Biochemist: How does a small protein hold on to a largely helical surface where exposed leucines sit among acidic side chains? It has to cover the greasy part while accommodating carboxylates that are costly to take out of water.

Structural biologist: That is the problem at this site on TsaE, a tRNA threonylcarbamoyladenosine biosynthesis protein from Verrucomicrobiae. All structures and binding effects discussed here are computed, not measured.

Biochemist: The target sequence is: MNGSFHAATEAEMIAVGRAFAARLKGGDVVALDGDLGAGKTHFCKGLAAGLGSDDEVTSPTFALVQEYRGGKWPVFHFDWYRLEDAGELLGIGWDDYLDEGGIILVEWSEKFPALLPPSTYVLAFRIQPDGVRHISLSRR

The starting design, a 63-residue minibinder, is: SIALIRAFLRFRPLRRRMKRGEALSPEEEEEAERLSKFMAEEDPRLLFYYLEFRRWRRYMRRR

Here is the predicted structure of the unmutated complex.
């Protein structure tokens, strides 16, 4: 199941995220990989809103995980960048989040690829030479 | 560590069954103990896996 999307503006990136939310079911994991500044947080804003959440979406880099509630499923938004090792991720309850039945978003997922479930959606964000953002979709 | 990740991946399906209150075979029970103990020894932040296994085993022995 492969695909691609483009977004020239932040508003378009939010719209892409909102549309992508329609593919998701409880328990799904979405890896958000690719270029720094390529719009991953705006995509997450759209996605959480598409699931019905009104919570503010912000980067979880320092908090390690953010939760967005009020939608069809809880959304658990991780950023693995600052994690030192797999033990830290497991210690904050990664296994339990996997079993909660919510939607999991993971930025910097390439840090611990073996800890992603086999059915994880992988979105690779790239900034094209003209500044347009390209998102490629694959499944593990 | 790779060993820690491999232990976790083997342990997770057994843990899910334990959390549902299901019985494990003797071989699976021995494996769950070994893996949870190994993870706790490798990383003290993971002691809760071993303690969880011990609580599950006590519960199962009352039945």
């Amino acid at each position: 199941m492969n695909g691609s999307f483009h977004a020239a503006t932040e508003a378009e990136m939010i719209a892409v995220g909102r549309a992508f939310a329609a593919r998701l079911k409880g328990g799904d994991v979405v890896a958000l990989d690719g270029d720094l500044g390529a719009g991953k947080t705006h995509f997450c804003k759209g996605l959480a809103a598409g699931l019905g959440s009104d919570d503010e979406v912000t980067s979880p880099t320092f908090a390690l995980v953010q939760e967005y509630r009020g939608g069809k499923w809880p959304v658990f938004h991780f950023d693995w960048y600052r994690l030192e090792d797999a033990g830290e991720l497991l210690g904050i309850g990664w296994d339990d989040y996997l079993d909660e039945g919510g939607i999991i978003l993971v930025e910097w997922s390439e840090k611990f690829p073996a800890l992603l479930p086999p059915s994880t959606y992988v979105l690779a964000f790239r900034i094209q030479p003209d500044g347009v953002r390209h998102i490629s979709l694959s499944r593990r | 560590s790779i060993a820690l990740i491999r232990a976790f991946l083997r342990f997770r399906p057994l843990r899910r069954r334990m959390k549902r209150g299901e019985a494990l075979s003797p071989e699976e029970e021995e494996e769950a103990e070994r893996l949870s103990k190994f993870m706790a020894e490798e990383d003290p932040r993971l002691l809760f896996y071993y303690l969880e296994f011990r609580r599950w085993r006590r519960y199962m022995r009352r039945r």

How do they meet?

Structural biologist: On the binder's first helix, Ile5 rests on target Ala86, and Phe8 on Leu90, Asp95 and Leu115. Further along, Arg12, Arg15, Arg16 and Lys19 face the target's Asp95, Asp96 and Asp99. In a binder loop, Arg45 pairs with target Asp85, Leu46 covers Leu90, and Asp43 lies near the like-charged Asp85. Each round is compared with the best design so far, the reference.

Biochemist: What does Phe8→Tyr do?

Structural biologist: It outperforms the start in silico and becomes the reference. The ring keeps its packing, and the added hydroxyl hydrogen-bonds to target Asp95, which plausibly suits a spot where leucines meet a carboxylate. Binder Arg16 also gains contacts with Asp95, while Arg12 lets go of target Leu98 and Asp99.

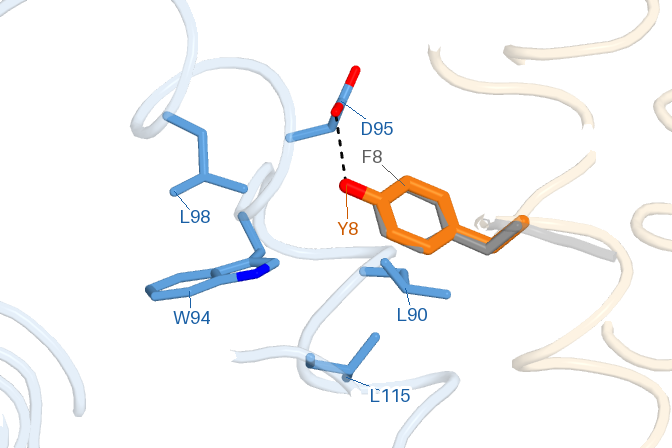
Phe8→Tyr near Leu90, Asp95 and Leu115, with the old side chain gray, the new one orange and target residues blue. Throughout, dashed lines are the polar contacts of just the one model drawn; the discussion ignores those that don't recur across predictions.

Biochemist: And Arg16→Ala, on the same helix?

Structural biologist: It ranks lower. The arginine forms salt bridges with target Asp95 and Asp99 and a hydrogen bond to the Asp95 backbone, and alanine reaches neither residue. Binder Arg12 picks up Leu98 and Asp99, apparently without making up the difference.

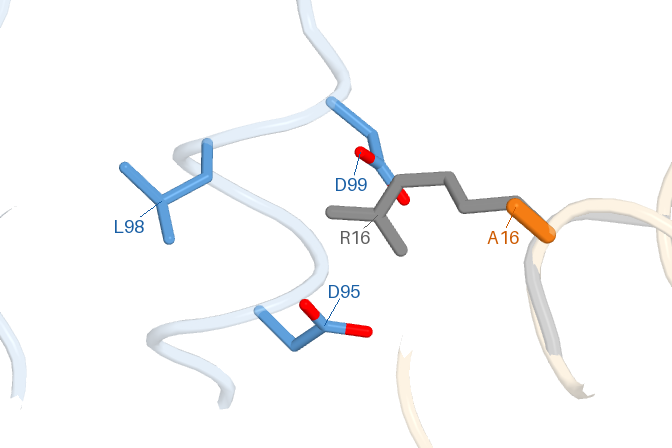
Arg16→Ala beside target Asp95, Leu98 and Asp99.

Biochemist: What about Arg16→Glu?

Structural biologist: Predicted affinity decreases sharply, and the binder has no reliable placement. Beyond removing the salt bridges, glutamate would bring negative charge to the target's aspartates, so repulsion is a likely contributor.

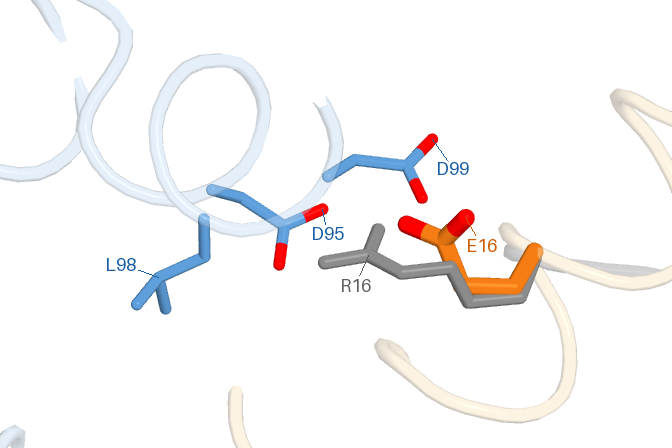
Arg16→Glu laid onto the earlier design's pose, near target Asp95, Leu98 and Asp99.

Biochemist: How does Arg54→Leu, in the third helix, fare?

Structural biologist: It ranks higher and joins Tyr8 in the reference. Neither side chain makes steady contact with the target, so the interface doesn't explain the result.

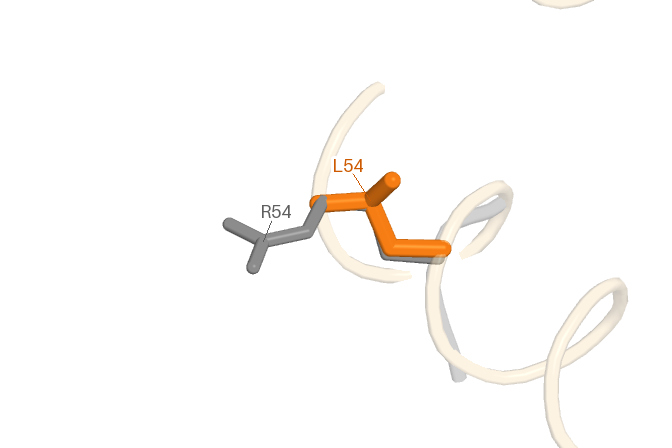
Arg54→Leu, with no target residue close enough to draw.

Biochemist: What comes of Leu4→Met/Leu9→Phe/Lys19→Tyr?

Structural biologist: A large predicted loss, with the binding geometry left uncertain. In the reference, Leu4 and Leu9 only graze target Gly87 and Ala114, whereas Lys19 pairs with Asp96 and Asp99. Losing that charge could matter, but the mutations can't be separated.

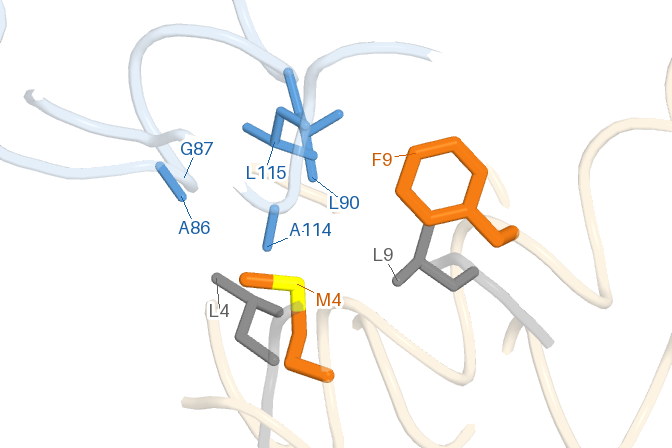
Leu9→Phe and Leu4→Met near target Ala86, Gly87, Leu90, Ala114 and Leu115.

Biochemist: And Arg15→Lys/Arg45→Gln/Leu46→Arg?

Structural biologist: That underperforms badly in silico, and no dependable complex emerges. Lysine keeps the charge facing target Asp95 and Asp96, though with a different reach. Glutamine can't form the salt bridge to Asp85, and arginine puts a charge where Leu46 covers target Leu90. Any of these might contribute.

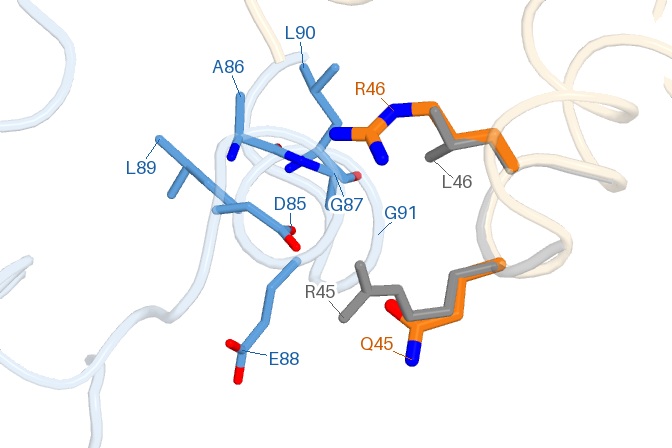
Arg45→Gln and Leu46→Arg laid onto the earlier design's pose, beside target Asp85, Glu88 and Leu90.

Biochemist: What does Pro44→Gly do in that loop?

Structural biologist: It is predicted to weaken binding. Neither residue has a lasting target contact. Proline restricts the backbone and glycine frees it, so the loop may hold Arg45 and Leu46 less firmly, though that is an inference.

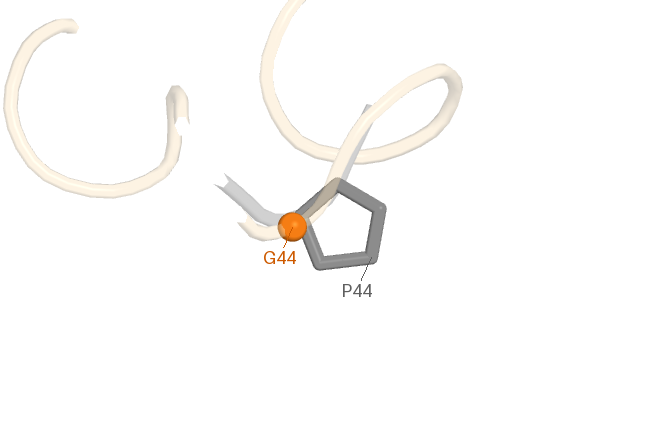
Pro44→Gly, with no target residue within drawing range.

Biochemist: Back on the first helix, Arg15→Val?

Structural biologist: It ranks far lower. The salt bridges to target Asp95 and Asp96 go, and valine only brushes Asp95. Binder Tyr8 loses its hydrogen bond and Arg12 its salt bridge to that aspartate, although Arg12 finds its backbone and Lys19 its charge. Arg15 seems to help organize the whole polar network.

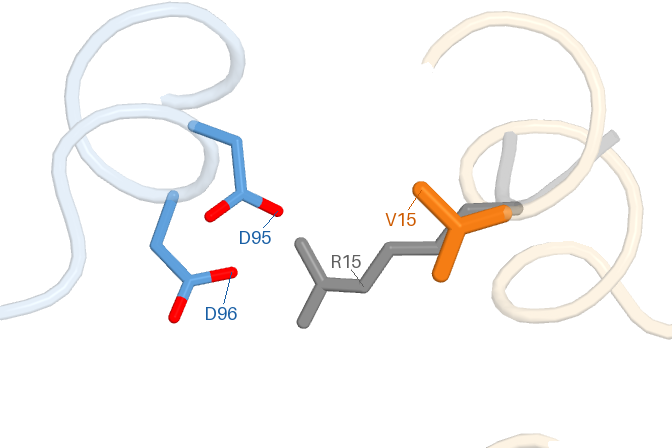
Arg15→Val opposite target Asp95 and Asp96.

Biochemist: How about Leu4→His/Phe48→Thr/Tyr49→Phe?

Structural biologist: Predicted affinity falls steeply, and the docking becomes doubtful. The original residues only skim the target: Leu4 at Gly87, Phe48 at Leu90 and Gly91, and Tyr49 at Leu90 and Asp95. Such light contacts don't readily explain the loss, and no single mutation can be blamed.

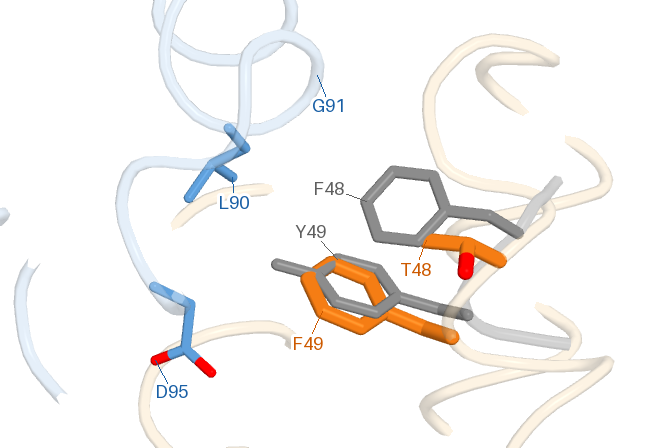
Tyr49→Phe and Phe48→Thr near target Leu90, Gly91 and Asp95.

Biochemist: And Leu47→Arg, in the third helix?

Structural biologist: It ranks about level, so the reference stays. Neither residue engages the target, and extra positive charge here brings no evident advantage, even against an acidic site.

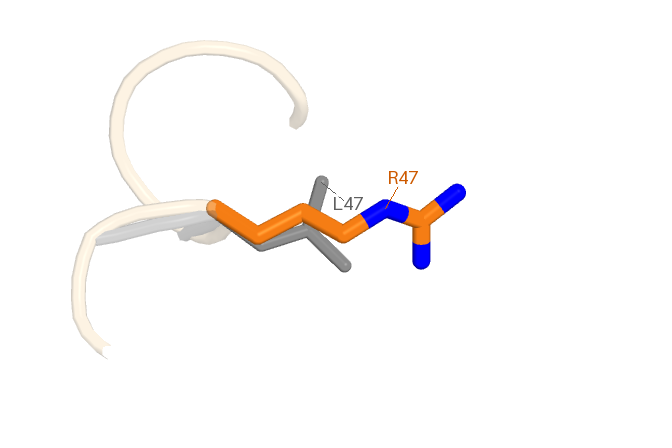
Leu47→Arg, with no target residue near enough to show.

Biochemist: What follows from Arg45→Tyr/Leu46→Ile/Phe48→Leu?

Structural biologist: The combination is predicted to weaken binding greatly, leaving no trustworthy pose. Arg45 normally pairs with target Asp85 and lies against Glu88, and tyrosine lacks its charge. The other mutations reshape the hydrophobic surface next to target Leu90. Their individual shares are unknown.

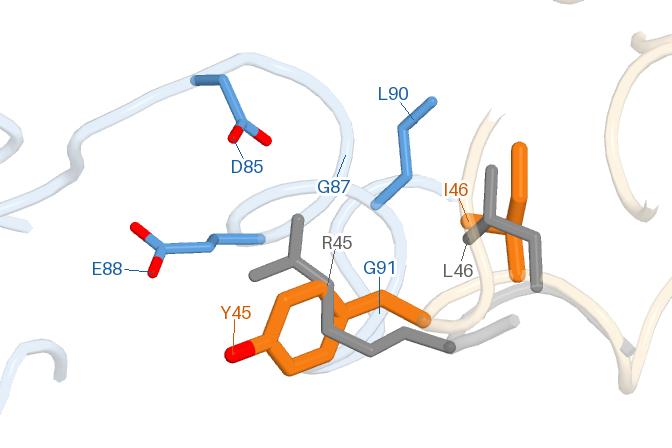
Arg45→Tyr and Leu46→Ile near target Asp85, Glu88 and Leu90.

Biochemist: What happens with Arg16→Ser?

Structural biologist: A large predicted loss. Serine just reaches target Asp99 and replaces none of the salt bridges, while binder Arg12 settles against Leu98. Together with alanine and glutamate, this suggests that the position needs length and positive charge. The contacts don't explain why serine costs more than alanine.

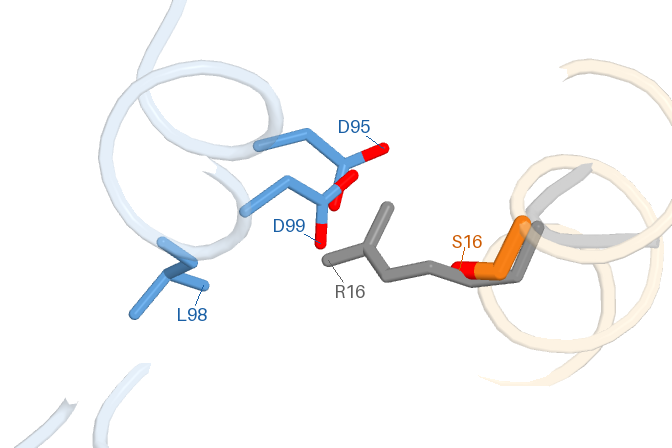
Arg16→Ser beside target Asp95, Leu98 and Asp99.

Biochemist: And Tyr8→Phe, now with Leu54 present?

Structural biologist: It underperforms the reference in silico. The ring packs as before, but the hydrogen bond to target Asp95 disappears. Binder Lys19 also loses Asp99, and Arg12 gains Leu98. This mirrors the first round and supports a role for the hydroxyl.

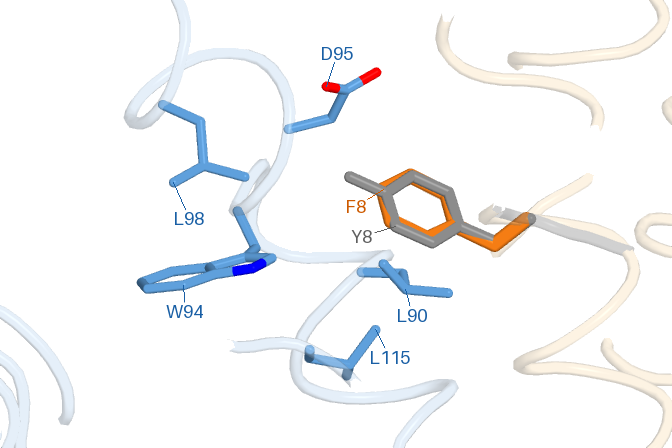
Tyr8→Phe among target Leu90, Asp95 and Leu115.

Biochemist: What about Arg12→Phe?

Structural biologist: It ranks much lower, and the binder can't be placed with confidence. In the reference, Arg12 both lies against target Asp95 and pairs with its charge. A phenyl ring could supply packing but would be a poor partner for the carboxylate.

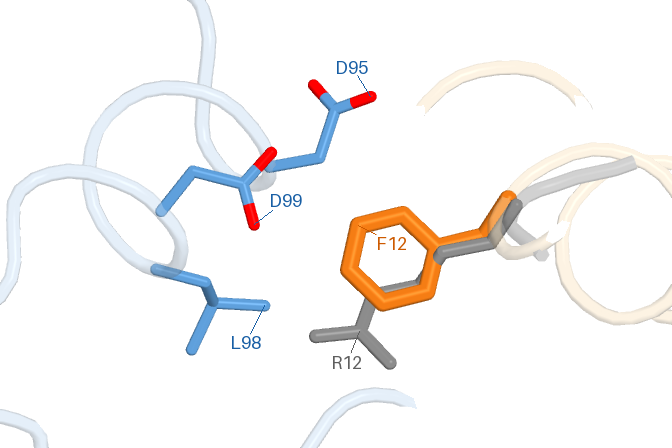
Arg12→Phe near target Asp95, Leu98 and Asp99.

Biochemist: And Arg12→Trp?

Structural biologist: Predicted affinity again decreases sharply, with no well-defined complex. Tryptophan can donate a hydrogen bond, but it is neutral and bulky. Both aromatic results are consistent with target Asp95 favoring a flexible, positive neighbor here.

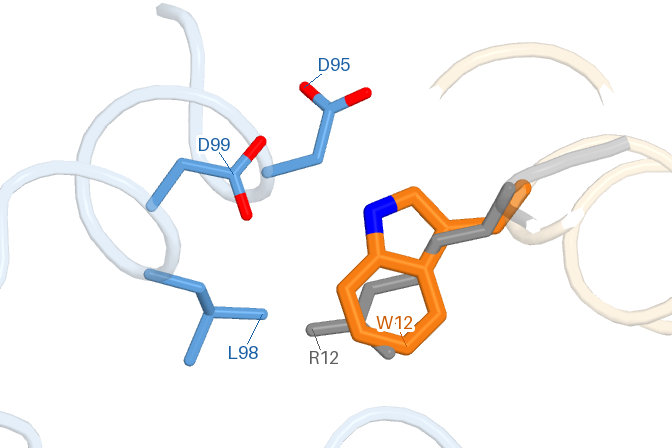
Arg12→Trp near target Asp95, Leu98 and Asp99.

Biochemist: What does Ile5→Ala do?

Structural biologist: It brings a large predicted loss and an uncertain binding mode. Isoleucine packs on target Ala86, and a methyl group probably can't fill that space. A modest-looking hydrophobic contact may be anchoring this end of the helix.

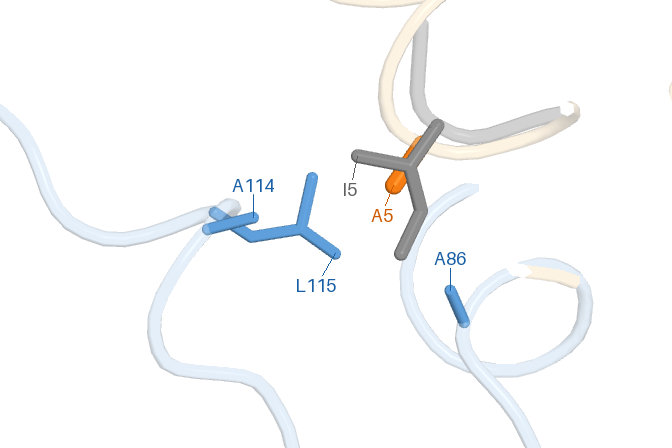
Ile5→Ala near target Ala86, Ala114 and Leu115.

Biochemist: How does Ile5→Gly/Arg16→His/Arg45→Asn compare?

Structural biologist: It ranks far below the reference, without a credible docking. Glycine has no side chain for target Ala86, histidine is short and mostly neutral for Asp95 and Asp99, and asparagine offers Asp85 no charge. That fits the single mutations at positions 5 and 16, but doesn't isolate position 45.

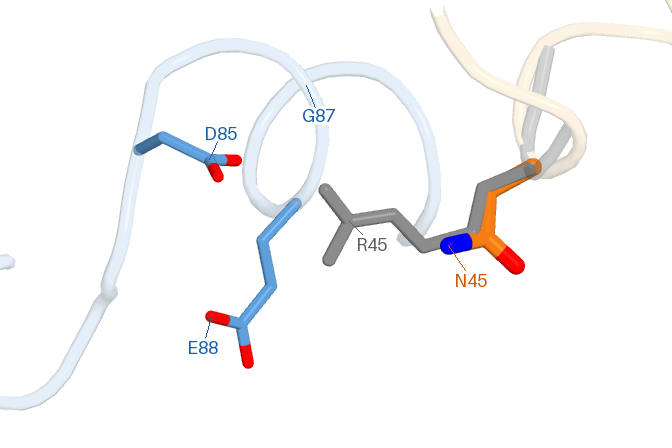
Arg45→Asn laid onto the earlier design's pose, near target Asp85, Gly87 and Glu88.

Biochemist: And Arg6→Glu/Leu47→Arg/Tyr59→Ser?

Structural biologist: That gives a predicted gain, and all three mutations enter the reference. None of these positions holds a steady target contact before or after, so the contacts offer no explanation. Leu47→Arg alone makes little difference, which points to the other mutations or to the combination.

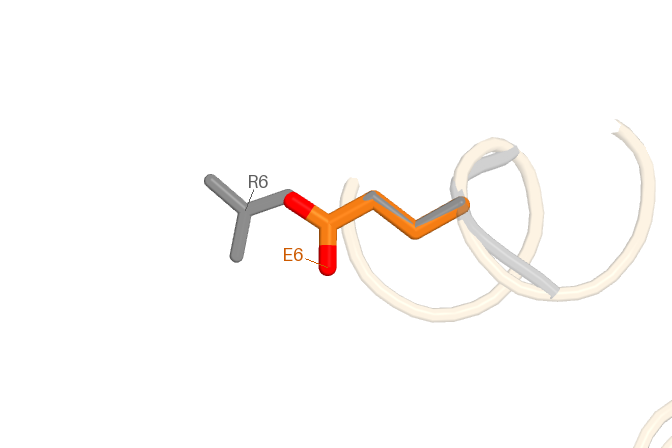
Arg6→Glu, with no target residue close enough to appear.

Biochemist: What about Leu4→Ile/Glu29→Val/Arg61→Ala?

Structural biologist: Predicted affinity is essentially unchanged, and the reference is kept. Position 4 trades a glancing contact with target Gly87 for one with Leu90, and binder Leu46 gains packing on Gly87. Positions 29 and 61 form no steady target contacts either way.

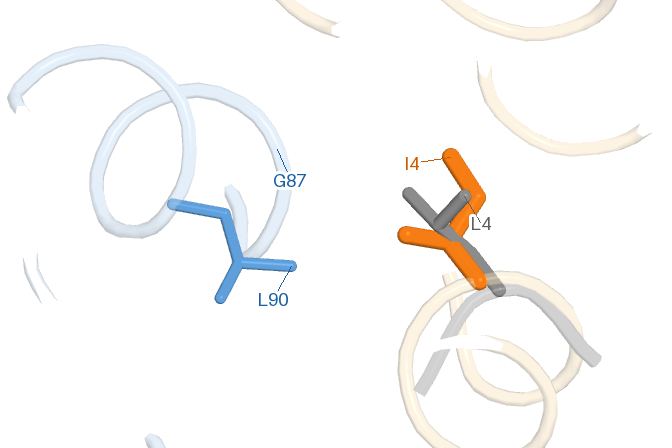
Leu4→Ile near target Gly87 and Leu90.

Biochemist: Which design comes out best overall?

Structural biologist: The one carrying Arg6→Glu/Phe8→Tyr/Leu47→Arg/Arg54→Leu/Tyr59→Ser. It far outperforms the start in silico, and its interface is confidently predicted. Its sequence is: SIALIEAYLRFRPLRRRMKRGEALSPEEEEEAERLSKFMAEEDPRLRFYYLEFLRWRRSMRRR

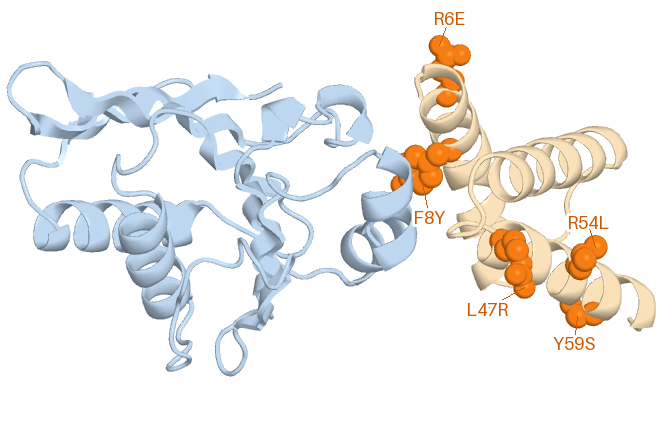
The whole final complex, with the target pale blue, the binder pale orange and side chains that differ from the start as orange spheres.

Biochemist: So what does this target want from a binder?

Structural biologist: The predictions favor a helix with a hydrophobic end followed by a positive face. Binder position 5 wants bulk like isoleucine's against target Ala86. Position 8 favors tyrosine, whose ring covers Leu90 and Leu115 while its hydroxyl meets Asp95. Arginines at 12, 15 and 16 face the cluster of Asp95, Asp96 and Asp99, although in the best design Arg12 only packs on Asp95.

Binder Lys19 extends that positive face, and the loop supplies Arg45 for target Asp85 and Leu46 for Leu90. These look worth keeping, though they change only in combinations. Positions away from the interface also affect the ranking, for reasons the contacts don't reveal.

The predictions argue against shrinking Ile5, removing the Tyr8 hydroxyl or swapping Pro44 for glycine. They also disfavor aromatics at 12, valine at 15, and short or acidic side chains at 16.